Mutating a helical minibinder against a Uma2 family endonuclease

The target, a Uma2 family endonuclease from an Anaerolineae bacterium: MVSQTNPIQAVRTAEEFDAFLAQFHTGDEIYEFIGGEIVEVPSNPYASEVGGTIFFFFKLFVREHAIAGHVTPADGGYWVSGERYAPDVAYISQERLPEPITKGYCPNPPNLAVEVVSDETSSEELNRLRWKITNYLAAETVAWVVFPVSQRVEVYVPGQPVQLLGIDDTLDGGTILPGFQLPVREIFK

The starting 63-residue binder: QQQLSDEEMFKELVMEFKRLRRKEEEYYKNGDKKELKKVRKQIKKAQKKIWQLQMQMTLESMQ

Folding the sequences together gives this model.
Amino acid sequence: MVSQTNPIQAVRTAEEFDAFLAQFHTGDEIYEFIGGEIVEVPSNPYASEVGGTIFFFFKLFVREHAIAGHVTPADGGYWVSGERYAPDVAYISQERLPEPITKGYCPNPPNLAVEVVSDETSSEELNRLRWKITNYLAAETVAWVVFPVSQRVEVYVPGQPVQLLGIDDTLDGGTILPGFQLPVREIFK
Amino acid sequence: QQQLSDEEMFKELVMEFKRLRRKEEEYYKNGDKKELKKVRKQIKKAQKKIWQLQMQMTLESMQ
């Protein structure tokens, strides 16, 4: 008798996702809870490198300016609008995360999330990303969506039109990280 | 009326989305499966409205 279902297939709610992570997750895979489903975060070496580059410049900036907030790489997870995301890079202020989280996902959304696209031709990935962007914006999270193959970035700020940045443009930390600037070209070197 | 900015409209849509998400949590905890399914459809519609407003604002900014 098989009284057990595949734990991933049994997850239908964010609370069941949290229990899945606590009880069954033993590998290196990064999971998200998007649209009522568990999704394994796709990865490839270049997308990983692009994310790492952005993480480096964020971390360098917050260290150099003694900013009390936190910068997380791809395996840092967050509650976002009732879902559970693991953006490739995120910044969260001290206000939103006053105490470190050492188990599970951070119960507050990041102020800024960076999503690096793995396959720019995948309609499934792009549709999922649009759902995530909506939930980021609803959580008052700024989202940067990075397209490594086409070498461009879309910047989503709540209540504002999307900014479309190409290789000759510069990413700006806005009100979240005032004074932060990162030439788009530097991301793809 | 016509004085509602796109930013104010975005805030109103987000408030409605958050209200629906709170109802979803309540229905889930109460085991109200019929209302849970109904509110989830409303949540997807609310998210679509937010996305449509983003697209509208983007198109307007390109003019």

The site centers on a target helix running from Arg130 to Ala138. On one side lie Tyr156 and the Pro158 to Val162 loop; on the other are Ser81 to Glu83 and Arg12 to Glu16. The binder lays two helices across this surface. Nothing here was measured: all structures and effects come from a prediction model. Each variant is compared with the parent, the best design so far, and mutations always refer to the binder.

I50T changes a second-helix isoleucine that rests on target Thr134. It is predicted to be harmful, and the model cannot place the variant reliably. Threonine is smaller and more polar, so it probably covers this spot less well.

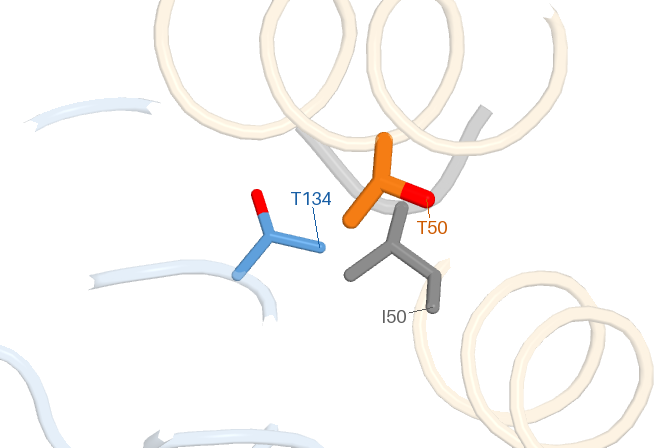
I50T beside target Thr134, with the old side chain gray, the new one orange and target residues blue. The close-ups each come from a single predicted structure, whose polar contacts are dashed; the discussion ignores those that don't recur across predictions.

M57F replaces a methionine lying along target Gly159, Gln160 and Pro161. The modelled interaction gets weaker. The phenylalanine reaches only Pro161, and binder Gln54 leaves target Leu137. A rigid ring may follow this loop poorly.

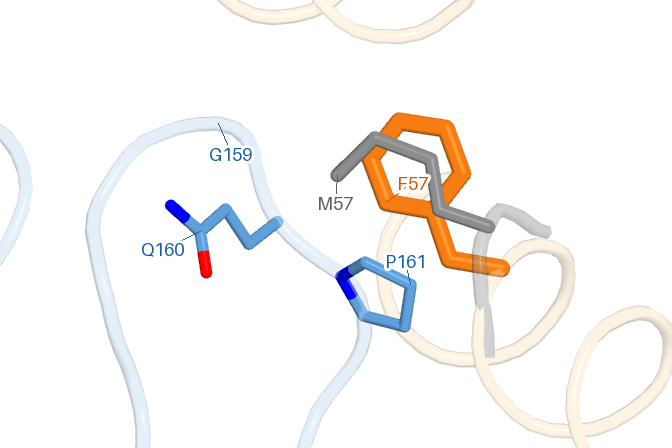
M57F with target Gly159, Gln160 and Pro161.

M57I comes paired with T58N, whose threonine touches target Val162 and hydrogen bonds to its backbone. The pair underperforms in silico. With no dependable pose, neither mutation can be singled out.

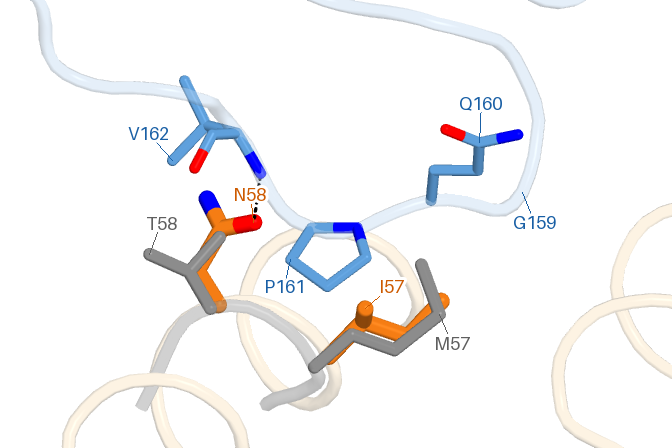
M57I and T58N with target Gly159 through Val162.

F10W, Y28D and R40Q arrive together. Binder Phe10 sits against target Leu137, Pro158 and Gly159, Tyr28 leans on target Thr13, and Arg40 has no lasting partner. Predicted binding is improved, and this becomes the parent. The tryptophan covers the same patch with a larger ring, the glutamine hydrogen bonds to the target's Arg12 backbone, and the aspartate stays on Thr13, though close to the like-charged target Glu15. The ring and the new bond are plausible gains, but the credit cannot be divided.

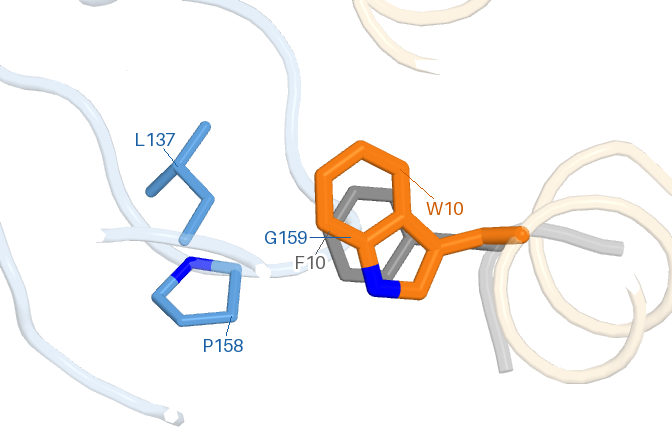
F10W with target Leu137, Pro158 and Gly159.

Next are W10Q, R21K and Q40K. Besides the tryptophan and glutamine just installed, this removes Arg21, which forms a salt bridge with target Glu83 and hydrogen bonds to target Asn135 and the Ser81 backbone. The set is predicted to be very damaging. Binder Gln10 trades nonpolar packing for a bond to the target's Gly159 backbone, Lys21 holds only target Ser81, and Lys40 finds no steady partner. Any of these losses could matter.

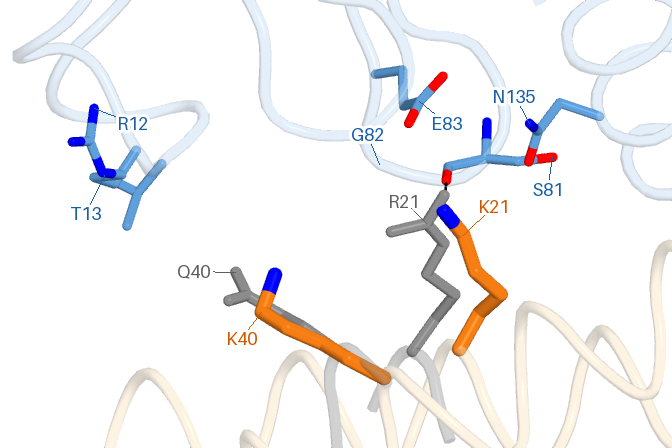
R21K and Q40K with target Arg12, Thr13, Ser81, Gly82, Glu83 and Asn135.

E7L alters a glutamate with no regular target contact, while R21Q replaces the same well-connected arginine. Predicted binding is reduced. The leucine reaches target Gly159, but the glutamine retains only the bond to target Asn135. Losing the salt bridge is a likely cost.

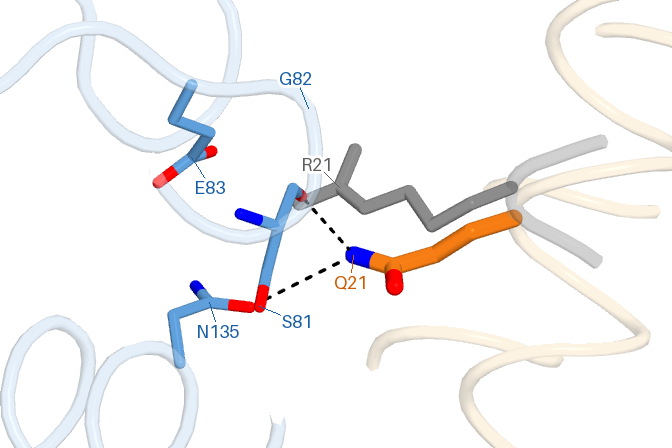
R21Q with target Ser81, Gly82, Glu83 and Asn135.

V14T and K18Y surround target Ala138, which the valine packs against and the lysine only grazes. The modelled interaction gets much weaker, and no trustworthy pose emerges. A hydroxyl at a nonpolar contact or a bulky ring nearby could be responsible.

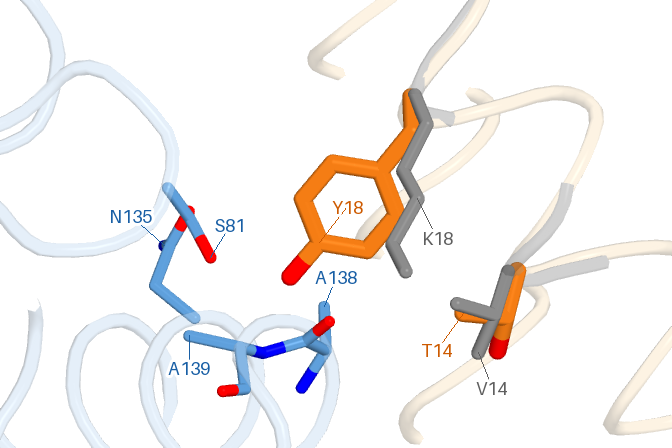
V14T and K18Y, laid onto the parent's pose, with target Ser81, Asn135, Ala138 and Ala139.

R21K, I50E and M57Y change the residues meeting target Glu83, Thr134 and Gly159, respectively. This variant badly underperforms in silico and has no convincing placement. Putting a charge in place of the packed isoleucine looks costly, although all three mutations are suspects.

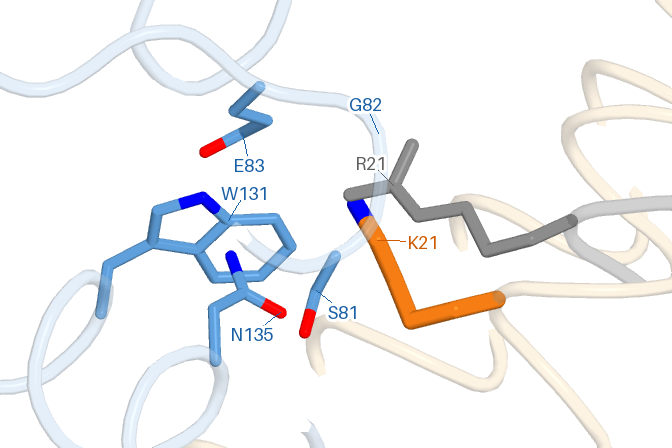
R21K with target Ser81, Gly82, Glu83, Trp131 and Asn135.

M57I now appears alone, replacing a methionine that in this parent touches just target Gly159. It is predicted to be tolerated, with essentially no change, and the parent stays. The isoleucine spans target Gly159 to Pro161, while binder Gln40 and Gln54 lose target Arg12 and Tyr156. The gains and losses may cancel.

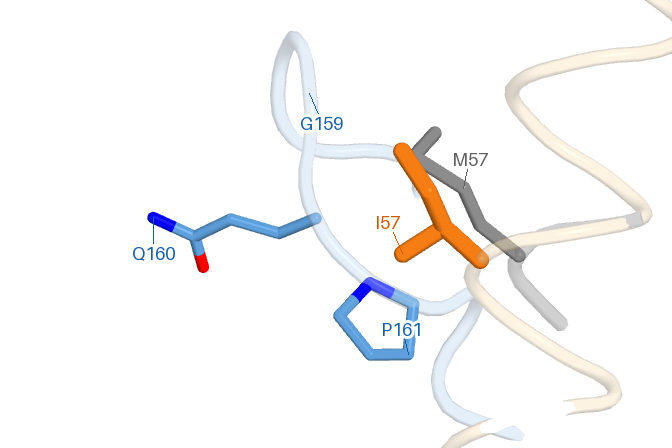
M57I with target Gly159, Gln160 and Pro161.

E7K reverses the charge of the unengaged glutamate, and T58N replaces the threonine bonded to target Val162. The pair outperforms the parent in silico and is carried forward. The asparagine preserves both the backbone bond and the packing, the lysine has no steady contact, and binder Met57 regains target Pro161. These contacts do not clearly explain the gain. Evidently T58N, part of a losing pair earlier, is acceptable in this background.

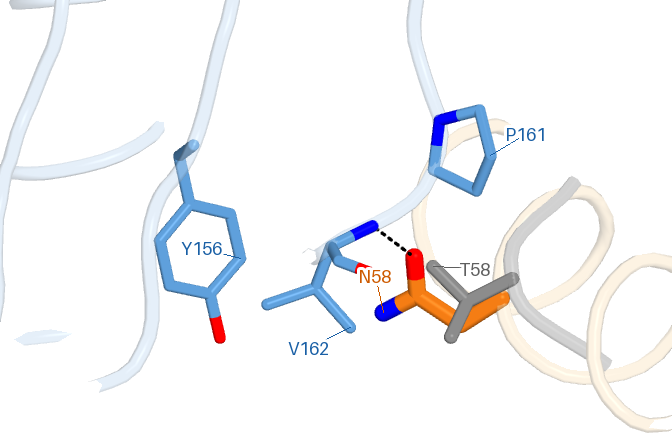
T58N with target Tyr156, Pro161 and Val162.

R21Q on its own replaces the arginine that engages target Ser81, Gly82 and Glu83. Predicted binding is sharply reduced. The glutamine keeps Ser81 but loses the Glu83 salt bridge, and binder Asp28 and Gln47 slip off target Thr13 and Thr134. This isolates the arginine's value, which probably lies in its charge and reach.

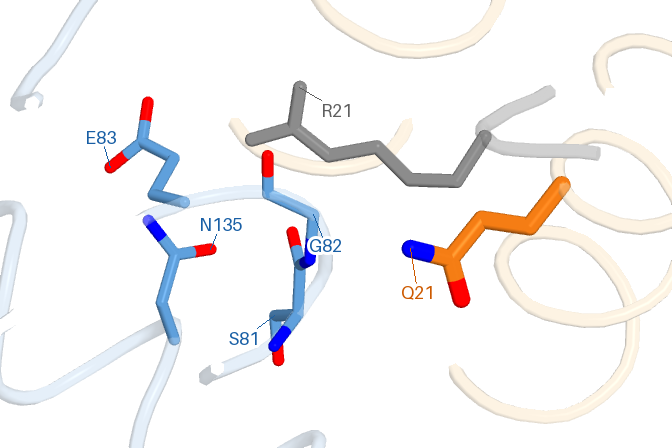
R21Q with target Ser81, Gly82, Glu83 and Asn135.

K29L changes a lysine that brushes target Glu15, and M57Y changes the methionine along target Gly159 to Pro161. Together they are predicted to be very harmful, leaving the pose uncertain. The tyrosine fits a pattern of aromatics faring poorly at 57, though removing a positive charge near Glu15 may contribute.

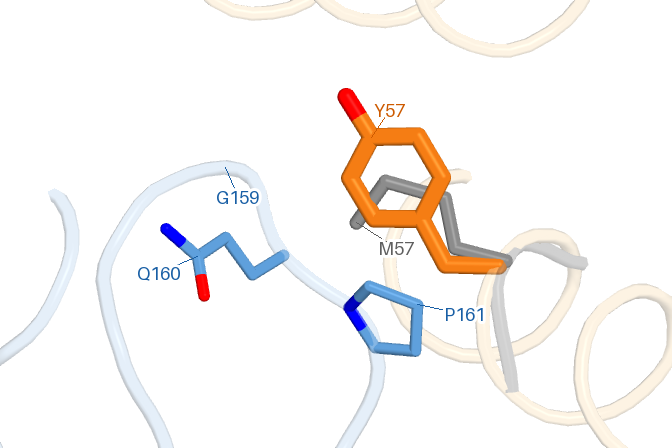
M57Y with target Gly159, Gln160 and Pro161.

Q47V replaces a glutamine that lies on target Trp131 and Thr134 and hydrogen bonds to target Asn135. The modelled interaction gets much stronger, making this the new parent. Valine keeps both packing partners, and binder Arg21 recovers its bond to Asn135. A compact nonpolar group probably suits the Trp131 ring better, and may free Asn135 for the arginine.

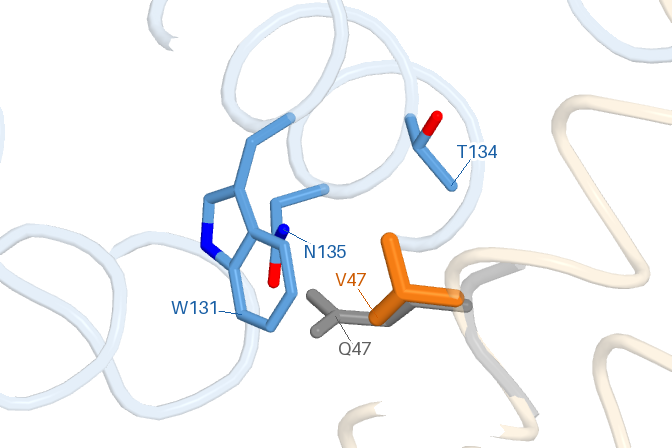
Q47V with target Trp131, Thr134 and Asn135.

E25K changes a glutamate without a steady partner, and Q54Y a glutamine that touches target Tyr156 and bonds to the Gln160 backbone. Predicted binding is greatly reduced. The lysine barely reaches target Glu15, while the tyrosine adds target Leu137, Pro161 and Val162. However, binder Trp10, Arg21 and Met57 lose target Pro158, Asn135 and Pro161, respectively, so the ring may be displacing the rest of the interface.

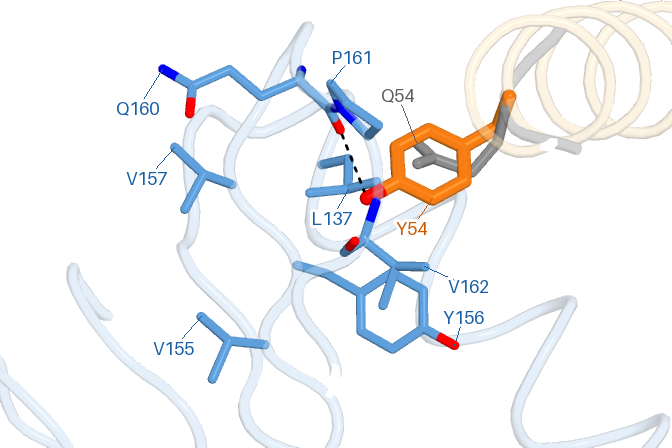
Q54Y with target Leu137, Tyr156, Gln160, Pro161, Val162 and their neighbors.

S5K, in a loop with no regular target contact, is combined with I50T and M57I, at the residues covering target Thr134 and target Gly159 and Pro161. The combination is predicted to be highly damaging. The threonine still meets Thr134, the isoleucine keeps only Pro161, and binder Trp10 loses target Pro158. I50T is the leading suspect, since it was harmful alone while M57I was neutral, albeit in earlier parents.

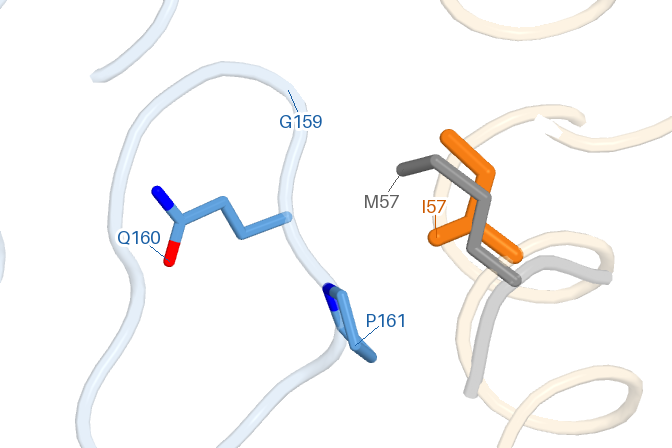
M57I with target Gly159, Gln160 and Pro161.

E16N and L53A alter residues with no steady target contact, and Q54Y again replaces the glutamine at target Tyr156 and Gln160. The modelled interaction becomes far weaker. The tyrosine once more gains contacts, including a bond to the target's Val162 backbone, so the contacts do not explain the drop. Q54Y is common to two large losses, but it is never tested alone, and L53A could loosen the binder's own packing.

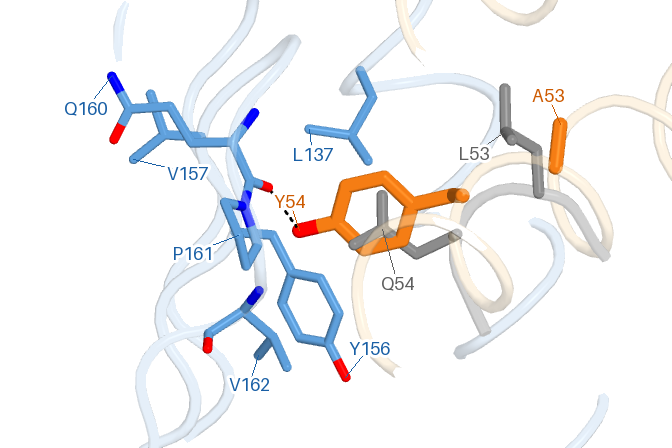
Q54Y and L53A with target Leu137, Tyr156, Val157, Gln160, Pro161 and Val162.

The best design is therefore the Q47V variant, which also carries E7K, F10W, Y28D, R40Q and T58N. It far outperforms the start in silico, with a confidently modelled interface.

Its sequence: QQQLSDKEMWKELVMEFKRLRRKEEEYDKNGDKKELKKVQKQIKKAVKKIWQLQMQMNLESMQ

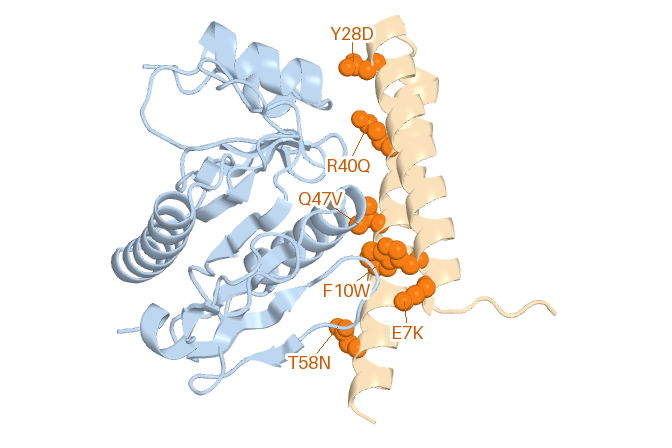
The final complex, with the target pale blue, the binder pale orange and the side chains that differ from the start as orange spheres.

For this target, the predictions favor nonpolar cover over the central helix, flanked by polar anchors. The clearest evidence supports valine at binder position 47 on target Trp131 and Thr134, isoleucine at 50 on Thr134, and arginine at 21 pairing with target Glu83. The best design also uses tryptophan at 10 over target Leu137, Pro158 and Gly159, and Val14 and Phe17 against target Ala138. Its Trp51 lies on target Arg130, Ile133 and Tyr156, though neither 17 nor 51 was varied.

At the edges, the favored design has amides at binder positions 40, 54 and 58 that hydrogen bond to exposed target backbone, and methionine at 57 along the loop, where isoleucine alone is tolerated. The predictions argue against polar residues at 50, replacing Arg21, and aromatics at 57. Less firmly, since these changes came with others, they disfavor polar residues at 10 or 14 and tyrosine at 54, despite its extra contacts.